# Side-chain chemistry of a minibinder against PhoU

The helical site considered here on PhoU, a bacterial phosphate-specific transport system accessory protein, posed a problem of mixed chemistry. Methionine, leucine, isoleucine and aromatic side chains lay among lysines and arginines, so a partner had to cover nonpolar surface without stranding charges away from water.

Target sequence: MVRAHLDREYEGELRKLREDLLLMGAKVEDMLTSSMRALARRDTKLAEKTMAVDREINRLEMEIDEACLRVLARRQPVASDLRFITMALKLVTDLERMGDLGVNICERVIELNEEEPLKPYVEVVNMAEAAQGMLRDALDAFVEGDIERAHSVIDRDSVVDAYYKSIFRELLTYMMENPRNIYRATRVQSIAKYIERMADHATNLAEMVVFMVRGKDIRHAGRGGKSASRIPLESKRDLLELPPESTRKKQ

Starting binder, 69 residues: SLEELIADFKRKMEIFALIREENRRFYLGDDGDDGDDEEAVEALEETNEIVQEDQDLYKERFKEEVKAM

Here is the predicted structure of the unmutated complex.
Amino acid sequence: MVRAHLDREYEGELRKLREDLLLMGAKVEDMLTSSMRALARRDTKLAEKTMAVDREINRLEMEIDEACLRVLARRQPVASDLRFITMALKLVTDLERMGDLGVNICERVIELNEEEPLKPYVEVVNMAEAAQGMLRDALDAFVEGDIERAHSVIDRDSVVDAYYKSIFRELLTYMMENPRNIYRATRVQSIAKYIERMADHATNLAEMVVFMVRGKDIRHAGRGGKSASRIPLESKRDLLELPPESTRKKQ
Amino acid sequence: SLEELIADFKRKMEIFALIREENRRFYLGDDGDDGDDEEAVEALEETNEIVQEDQDLYKERFKEEVKAM
């Protein structure tokens, strides 16, 4: 009776943490999409509005940190719940870094909008779409415990790297043609590099999903060697459904 | 003229120097404050490899143009 009530409250706390992480990720996605729209449309007001979203990301970071610490102090989570809470603290850091990068992108957009356009920025927008897809898939992999989706995100970082290199080589051409192009070209270069850093953070999220899923399976690897295996994870709910006390088995 | 060719080459090399300095400022900050950040240093080196590649192509082009005179 009392134990069943406390277990329901605990599950509610874990569900709230998950919901807040997904909300934080959704706000990062919105910043990237809106910043690219502000770049393409030369919309300084949209860039300024987009920067304000970082306030909500920073607020969510603080709330999630506090909630994680509260659960650790009041409960004694073990096994998959402990892994989830420790990964939540790490995910929050990467998501906050992406929010900061979104602000940096918007600042460069505002600077570029004060000048005549250097060129159409189609390739930068396409690069951002690739990075946004990686972030979305990393968050979906986290929700579903989908190790294969997480691996696909990690593999796709090379696509974003290729975009950056292609964009920068073209910008070098503009800079070599006329030194007056250097200021605008370096601002576009900075935007592309911020997007590449956001993709790097998306791969960190995906790597944490792999670690979280494999932490479930590490019992066999810890017995004297590494095992390369594709052990299916049935759902993210396997990671969150069981109260720590009822699912704890000694290995 | 050879003199014009040399002057143009010098201008191109000066532009590459400006590009490298801007890259340094971006990754390490105006006074190098982020120089201890291994990720920042690695990113700077990676970006400068692209610059070096392009600079090497300009140097090879210059050598061929000098030979043609």

Binder helix 1 initially lay against the target from L172 to Y194, while helix 2 met the stretch from Y164 to M176. Each mutant was made from, and compared with, the best design up to that point, termed the baseline. All structures and effects below are model predictions, plausible but untested by experiment.

## 1. K12L

The binder with K12L was predicted to be a weaker hit than the baseline. In helix 1, K12 had rested against target M176. Leucine might seem a natural partner for methionine, but the mutant could not be placed reliably on the target, leaving no contacts to explain the loss. Lysine was retained.

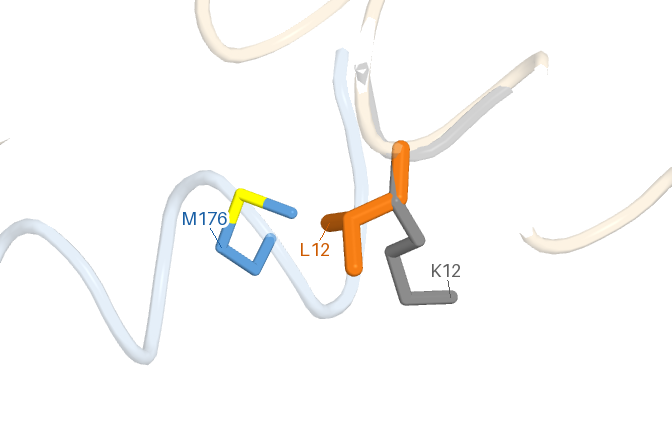
K12L overlaid on the earlier pose near target M176, with the old side chain gray, the new one orange and the target residue blue. These views use one predicted model apiece and draw its polar contacts as dashes; the text follows the consensus of the predictions, so the two can differ.

## 2. E22N

E22N left the modelled interaction essentially undisturbed and was not kept. This helix 1 position still touched target T186 but lost its salt bridge to R187, while binder Y27 gained a hydrogen bond to target Y164. The bridge may have contributed little, or the new bond may have compensated.

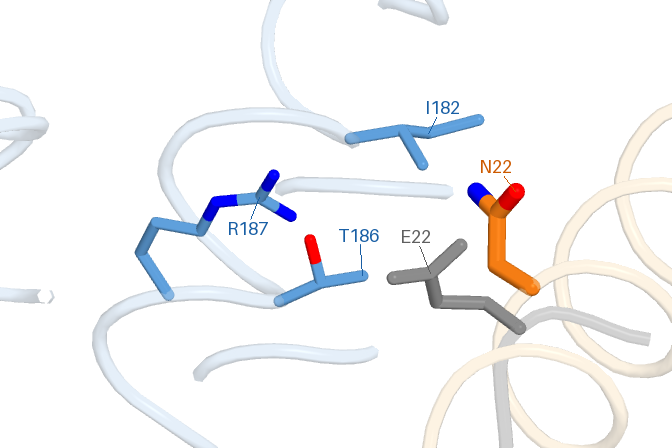
E22N beside target I182, T186 and R187.

## 3. T47F and V51F

The affinity of the T47F/V51F mutant was estimated to be lower than the baseline's, and both mutations were discarded. The original helix 2 residues had lain against target F168, with binder T47 also hydrogen-bonded to target Y164. No dependable arrangement emerged for the mutant. Two added rings may have crowded the interface, though neither could be blamed individually.

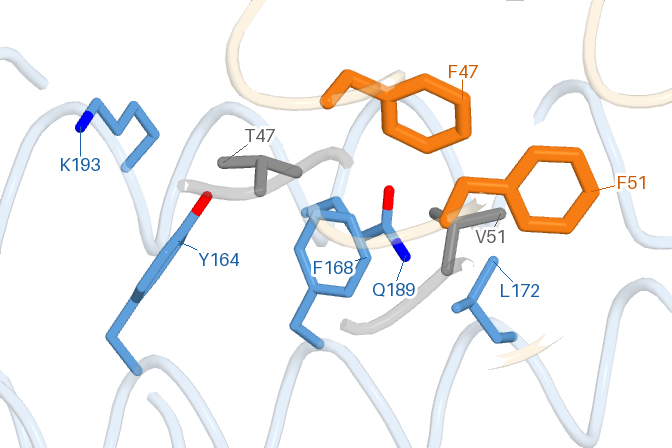
T47F and V51F with target Y164, F168, L172, Q189 and K193.

## 4. D54Y

With D54Y in place, predicted binding was far stronger than for the baseline. The helix 2 aspartate had contacted target L172, whereas tyrosine reached both L172 and R169. Its ring probably covered the leucine and the arginine's hydrocarbon stem more effectively, while avoiding the cost of holding a carboxylate against nonpolar surface. This mutant became the baseline.

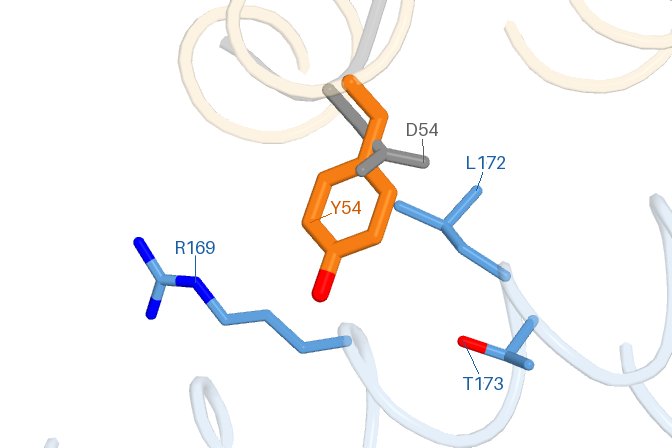
D54Y alongside target R169, L172 and T173.

## 5. K12M

Next to the baseline, the K12M mutant was predicted to bind worse, so lysine stayed. Position 12 moved from target M176 to M175 as the binder shifted. Binder I15, I19 and F26 lost contact with target M176, L172 and S190, respectively. New contacts, from the binder F26 backbone to target R197 and from binder Y54 to target M176, apparently did not compensate. Together with K12L, this suggested that a nonpolar side chain suited the position poorly.

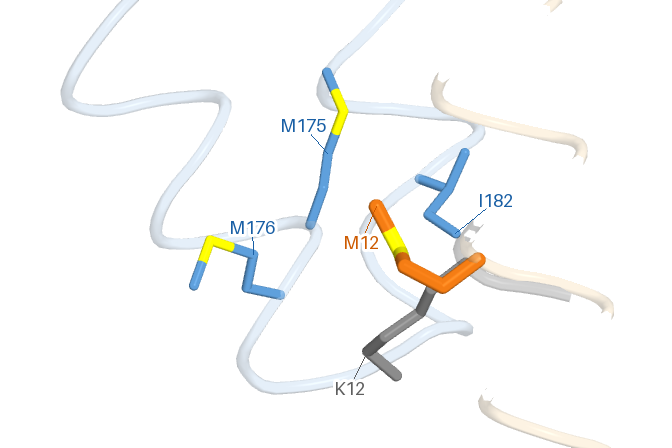
K12M near target M175, M176 and I182, with the old binder overlaid on the new pose.

## 6. R11E

The binder carrying R11E was a weaker computed hit than the baseline and was set aside. R11, in helix 1, had only grazed target M176 and P179, and glutamate made no persistent contact. So small a change in contacts did not explain the outcome, although charge reversal could have altered electrostatics within the binder.

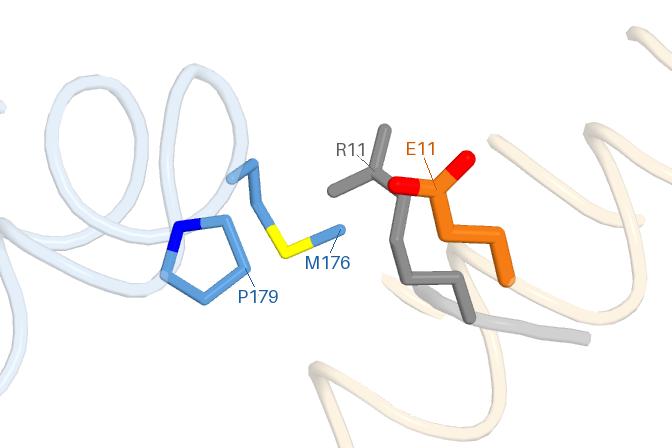
R11E with target M176 and P179.

## 7. R20K and I50M

With R20K and I50M together, the predicted interaction was reinforced, and both were carried forward. Position 20 in helix 1 had no lasting target contact before or after. In helix 2, I50 had touched target K165, F168 and R169, whereas M50 lay against target Y164 and F168.

The binder also moved. Its F16 gained target L172, and its I19 and E22 gained target I182, while binder I19, N23 and F26 parted from target L172, Q189 and K193, respectively. Flexible methionine plausibly fitted the two aromatic rings well, but its effect was not separated from that of R20K.

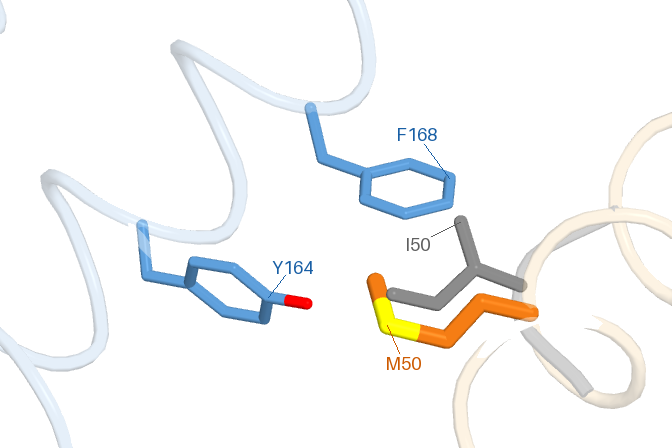
I50M near target Y164 and F168, with the old binder overlaid on the new pose.

## 8. F26V

The F26V mutant's affinity was estimated to be higher than that of the baseline, which it replaced. In helix 1, phenylalanine had contacted target R108, R187 and S190, and valine kept only R187. The binder resettled, however, bringing its L18 onto target I182 and its Y27 onto target S190 and Y194. The smaller residue may have given its neighbors room to fit more closely.

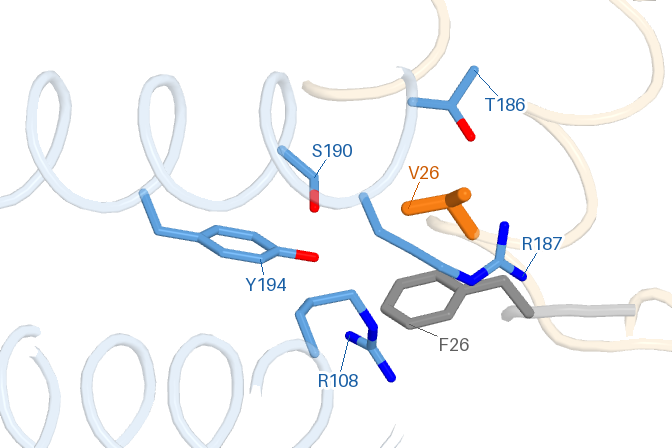
F26V among target R108, T186, R187, S190 and Y194.

## 9. T47V

With T47V in place, computed binding was about the same as for the baseline, and threonine stayed. That helix 2 residue had only brushed target Y164, F168 and K193. Valine settled against target K193, and binder E39 gained packing with target R97. The hydroxyl thus seemed dispensable in this design when size was preserved.

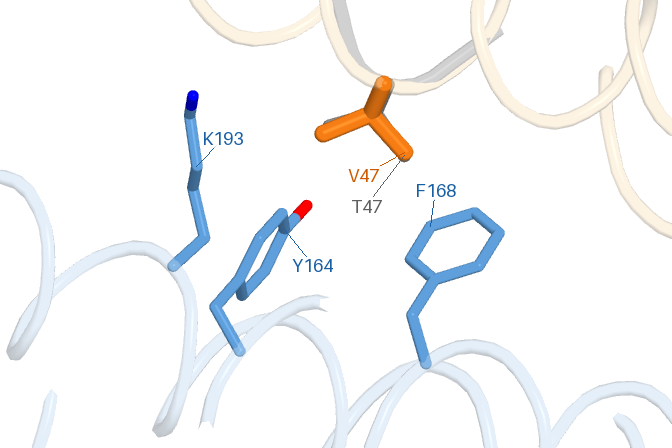
T47V beside target Y164, F168 and K193.

## 10. I15V and E46D

Relative to the baseline, the I15V/E46D mutant was expected to bind about equally well, and it was not adopted. In helix 1, V15 kept target M176 but lost P179. In helix 2, D46 kept the salt bridge to target K193 but lost the packing against it and the bridge to R197. Binder E39 gained packing with target R97 and lost its backbone hydrogen bond to target R197. The contacts within reach of the shorter side chains apparently sufficed.

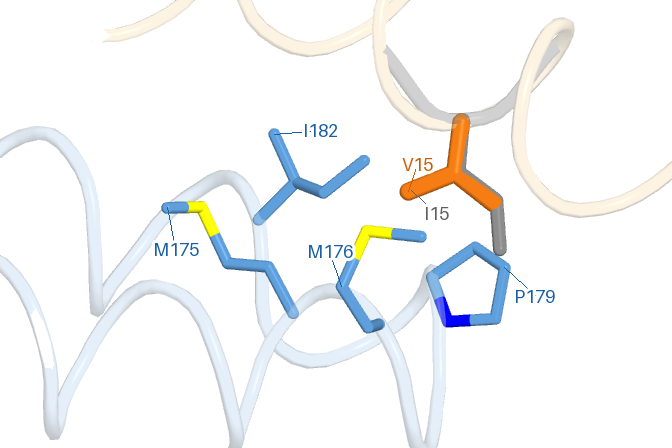
I15V near target M175, M176, P179 and I182, with the old binder overlaid on the new pose.

## 11. K12R

The binder with K12R was modelled as a hit comparable to the baseline, which remained unchanged. Arginine preserved the contact with target M176, and binder R11 gained a hydrogen bond to that residue's backbone. Since leucine and methionine had fared worse in earlier baselines, position 12 appeared to prefer a long side chain with a positive tip.

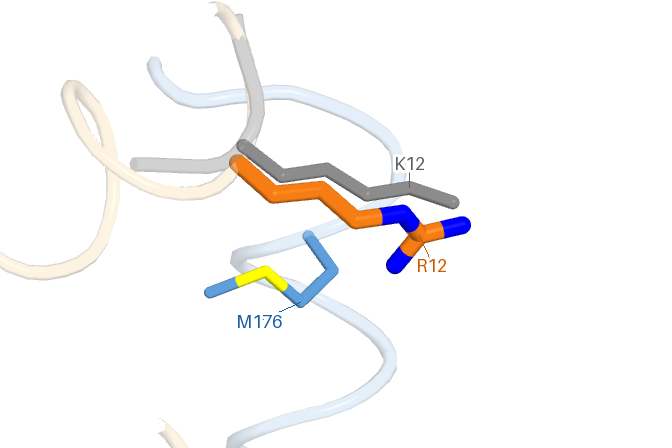
K12R next to target M176.

## 12. E42G

After E42G, the predicted interaction was largely undisturbed, and the mutation was not retained. The helix 2 glutamate had formed a salt bridge with target R197, which glycine scarcely reached. Binder E46 also paired with that arginine in the baseline, perhaps making the lost bridge redundant.

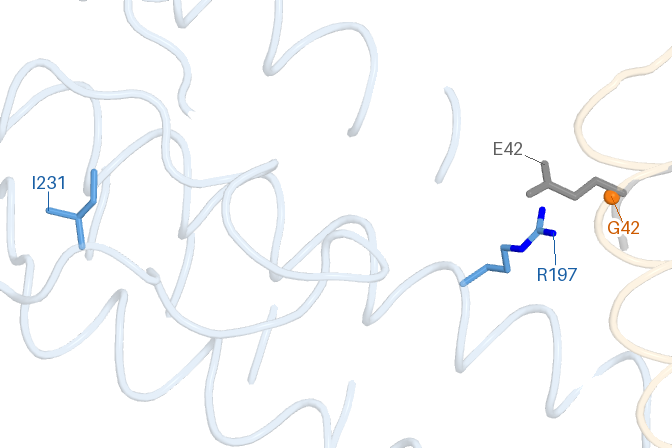
E42G with target R197 and I231.

## 13. E39N

The E39N mutant's estimated affinity was close to the baseline's, so glutamate stayed. The binder shifted, and this helix 2 position lost its salt bridge to target R97 while keeping its backbone hydrogen bond to target R197. The charge pair probably added little, as is common where water competes for both partners.

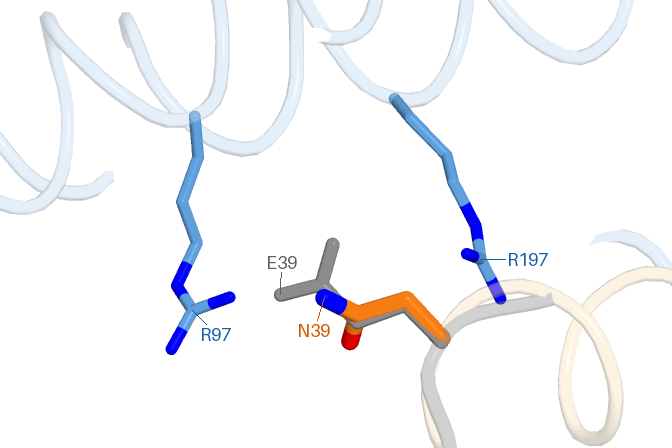
E39N near target R97 and R197, with the old binder overlaid on the new pose.

## 14. E39R and Y58F

With E39R and Y58F in helix 2, modelled binding was about the same as for the baseline, and neither was kept. Binder R39 lay against the like-charged target R97 but formed a salt bridge with target D100 and retained the backbone bond to target R197. Binder Y58 had rested on target M176, whereas phenylalanine only skimmed M176 and L242. The pose changed, bringing binder V26 onto target T186. Gains and losses may have cancelled.

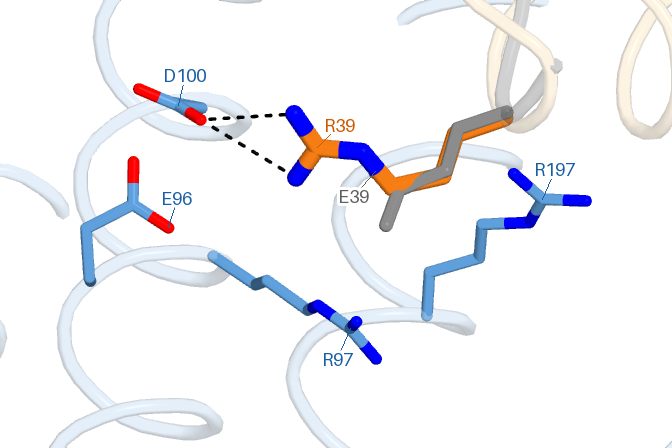
E39R near target E96, R97, D100 and R197, with the old binder overlaid on the new pose.

## 15. L5A and M50F

Compared with the baseline, the L5A/M50F mutant was predicted to bind about equally well and was not taken forward. Position 5 in helix 1 made no sustained target contact in either form. Binder F50 kept target K165 and F168 and added Y164, while binder E39 lost its backbone bond to target R197. Position 50 seemed to accommodate a ring, without net benefit in this pairing.

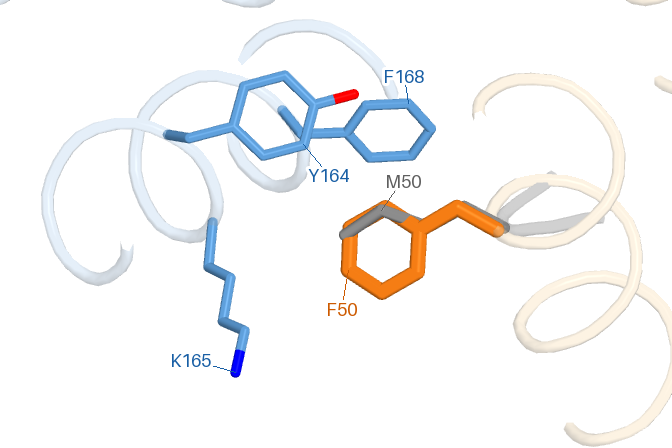
M50F beside target Y164, K165 and F168.

## 16. D8E and F16Y

D8E and F16Y, both in helix 1, left the computed interaction much as it was, and the baseline stood. Neither acid at position 8 engaged the target consistently. Binder Y16 kept target M176 but lost L172, and binder M50 lost target K165. These contacts appeared expendable in this combination.

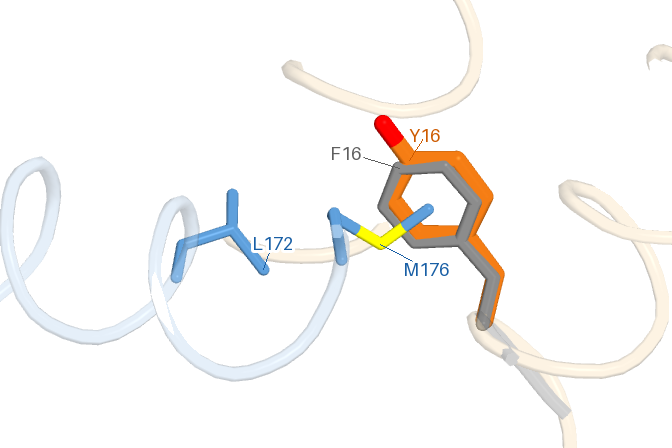
F16Y with target L172 and M176.

## 17. Y58R

The Y58R mutant's affinity was estimated to be near the baseline's, and tyrosine was retained. In helix 2, arginine gave up the contact with target M176 and found no stable replacement. As the binder shifted, its E39 exchanged a salt bridge to target R97 and a backbone bond to target R197 for a salt bridge to the latter. Helix 1 may have covered target M176 adequately by itself.

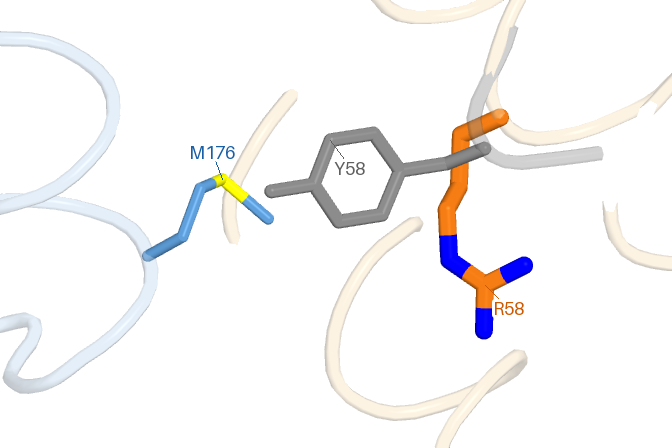
Y58R near target M176, with the old binder overlaid on the new pose.

## The resulting design and the preferences of PhoU

The best design carried R20K, F26V, I50M and D54Y. It was predicted to bind far better than the starting binder, with a confidently modelled interface.

Final sequence: SLEELIADFKRKMEIFALIKEENRRVYLGDDGDDGDDEEAVEALEETNEMVQEYQDLYKERFKEEVKAM

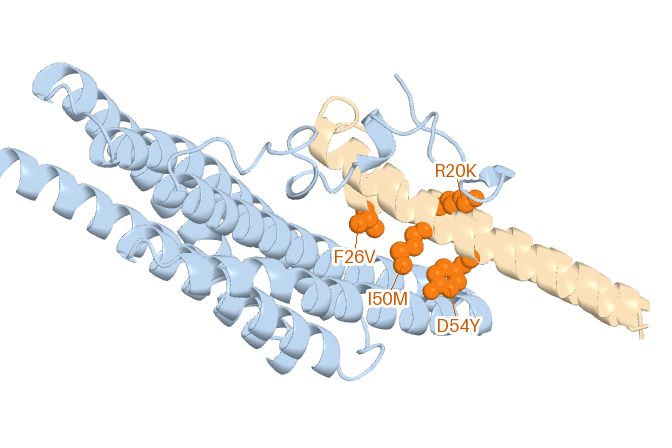
The final complex, with the target pale blue, the binder pale orange and side chains differing from the start as orange spheres.

The predictions favored well-fitted coverage of the target's nonpolar surface. The clearest gain came from tyrosine at binder position 54, which finally lay against target F168, R169 and L172. Nearby, binder M50 and V51 supplied nonpolar contact with target F168, although methionine's benefit was seen only alongside R20K. On helix 1, hydrophobic I15, F16, L18 and I19 covered the target from L172 to I182. Valine was preferred to phenylalanine at binder position 26, with neighboring Y27 against target S190 and Y194.

Binder E22, E39, E42 and E46 paired with basic target residues, yet each could lose a salt bridge with little predicted change, and position 58 was similarly tolerant. The predictions did favor keeping lysine or arginine at binder position 12 and arginine at 11. They argued against leucine or methionine at 12, glutamate at 11, and phenylalanines at 47 and 51 together.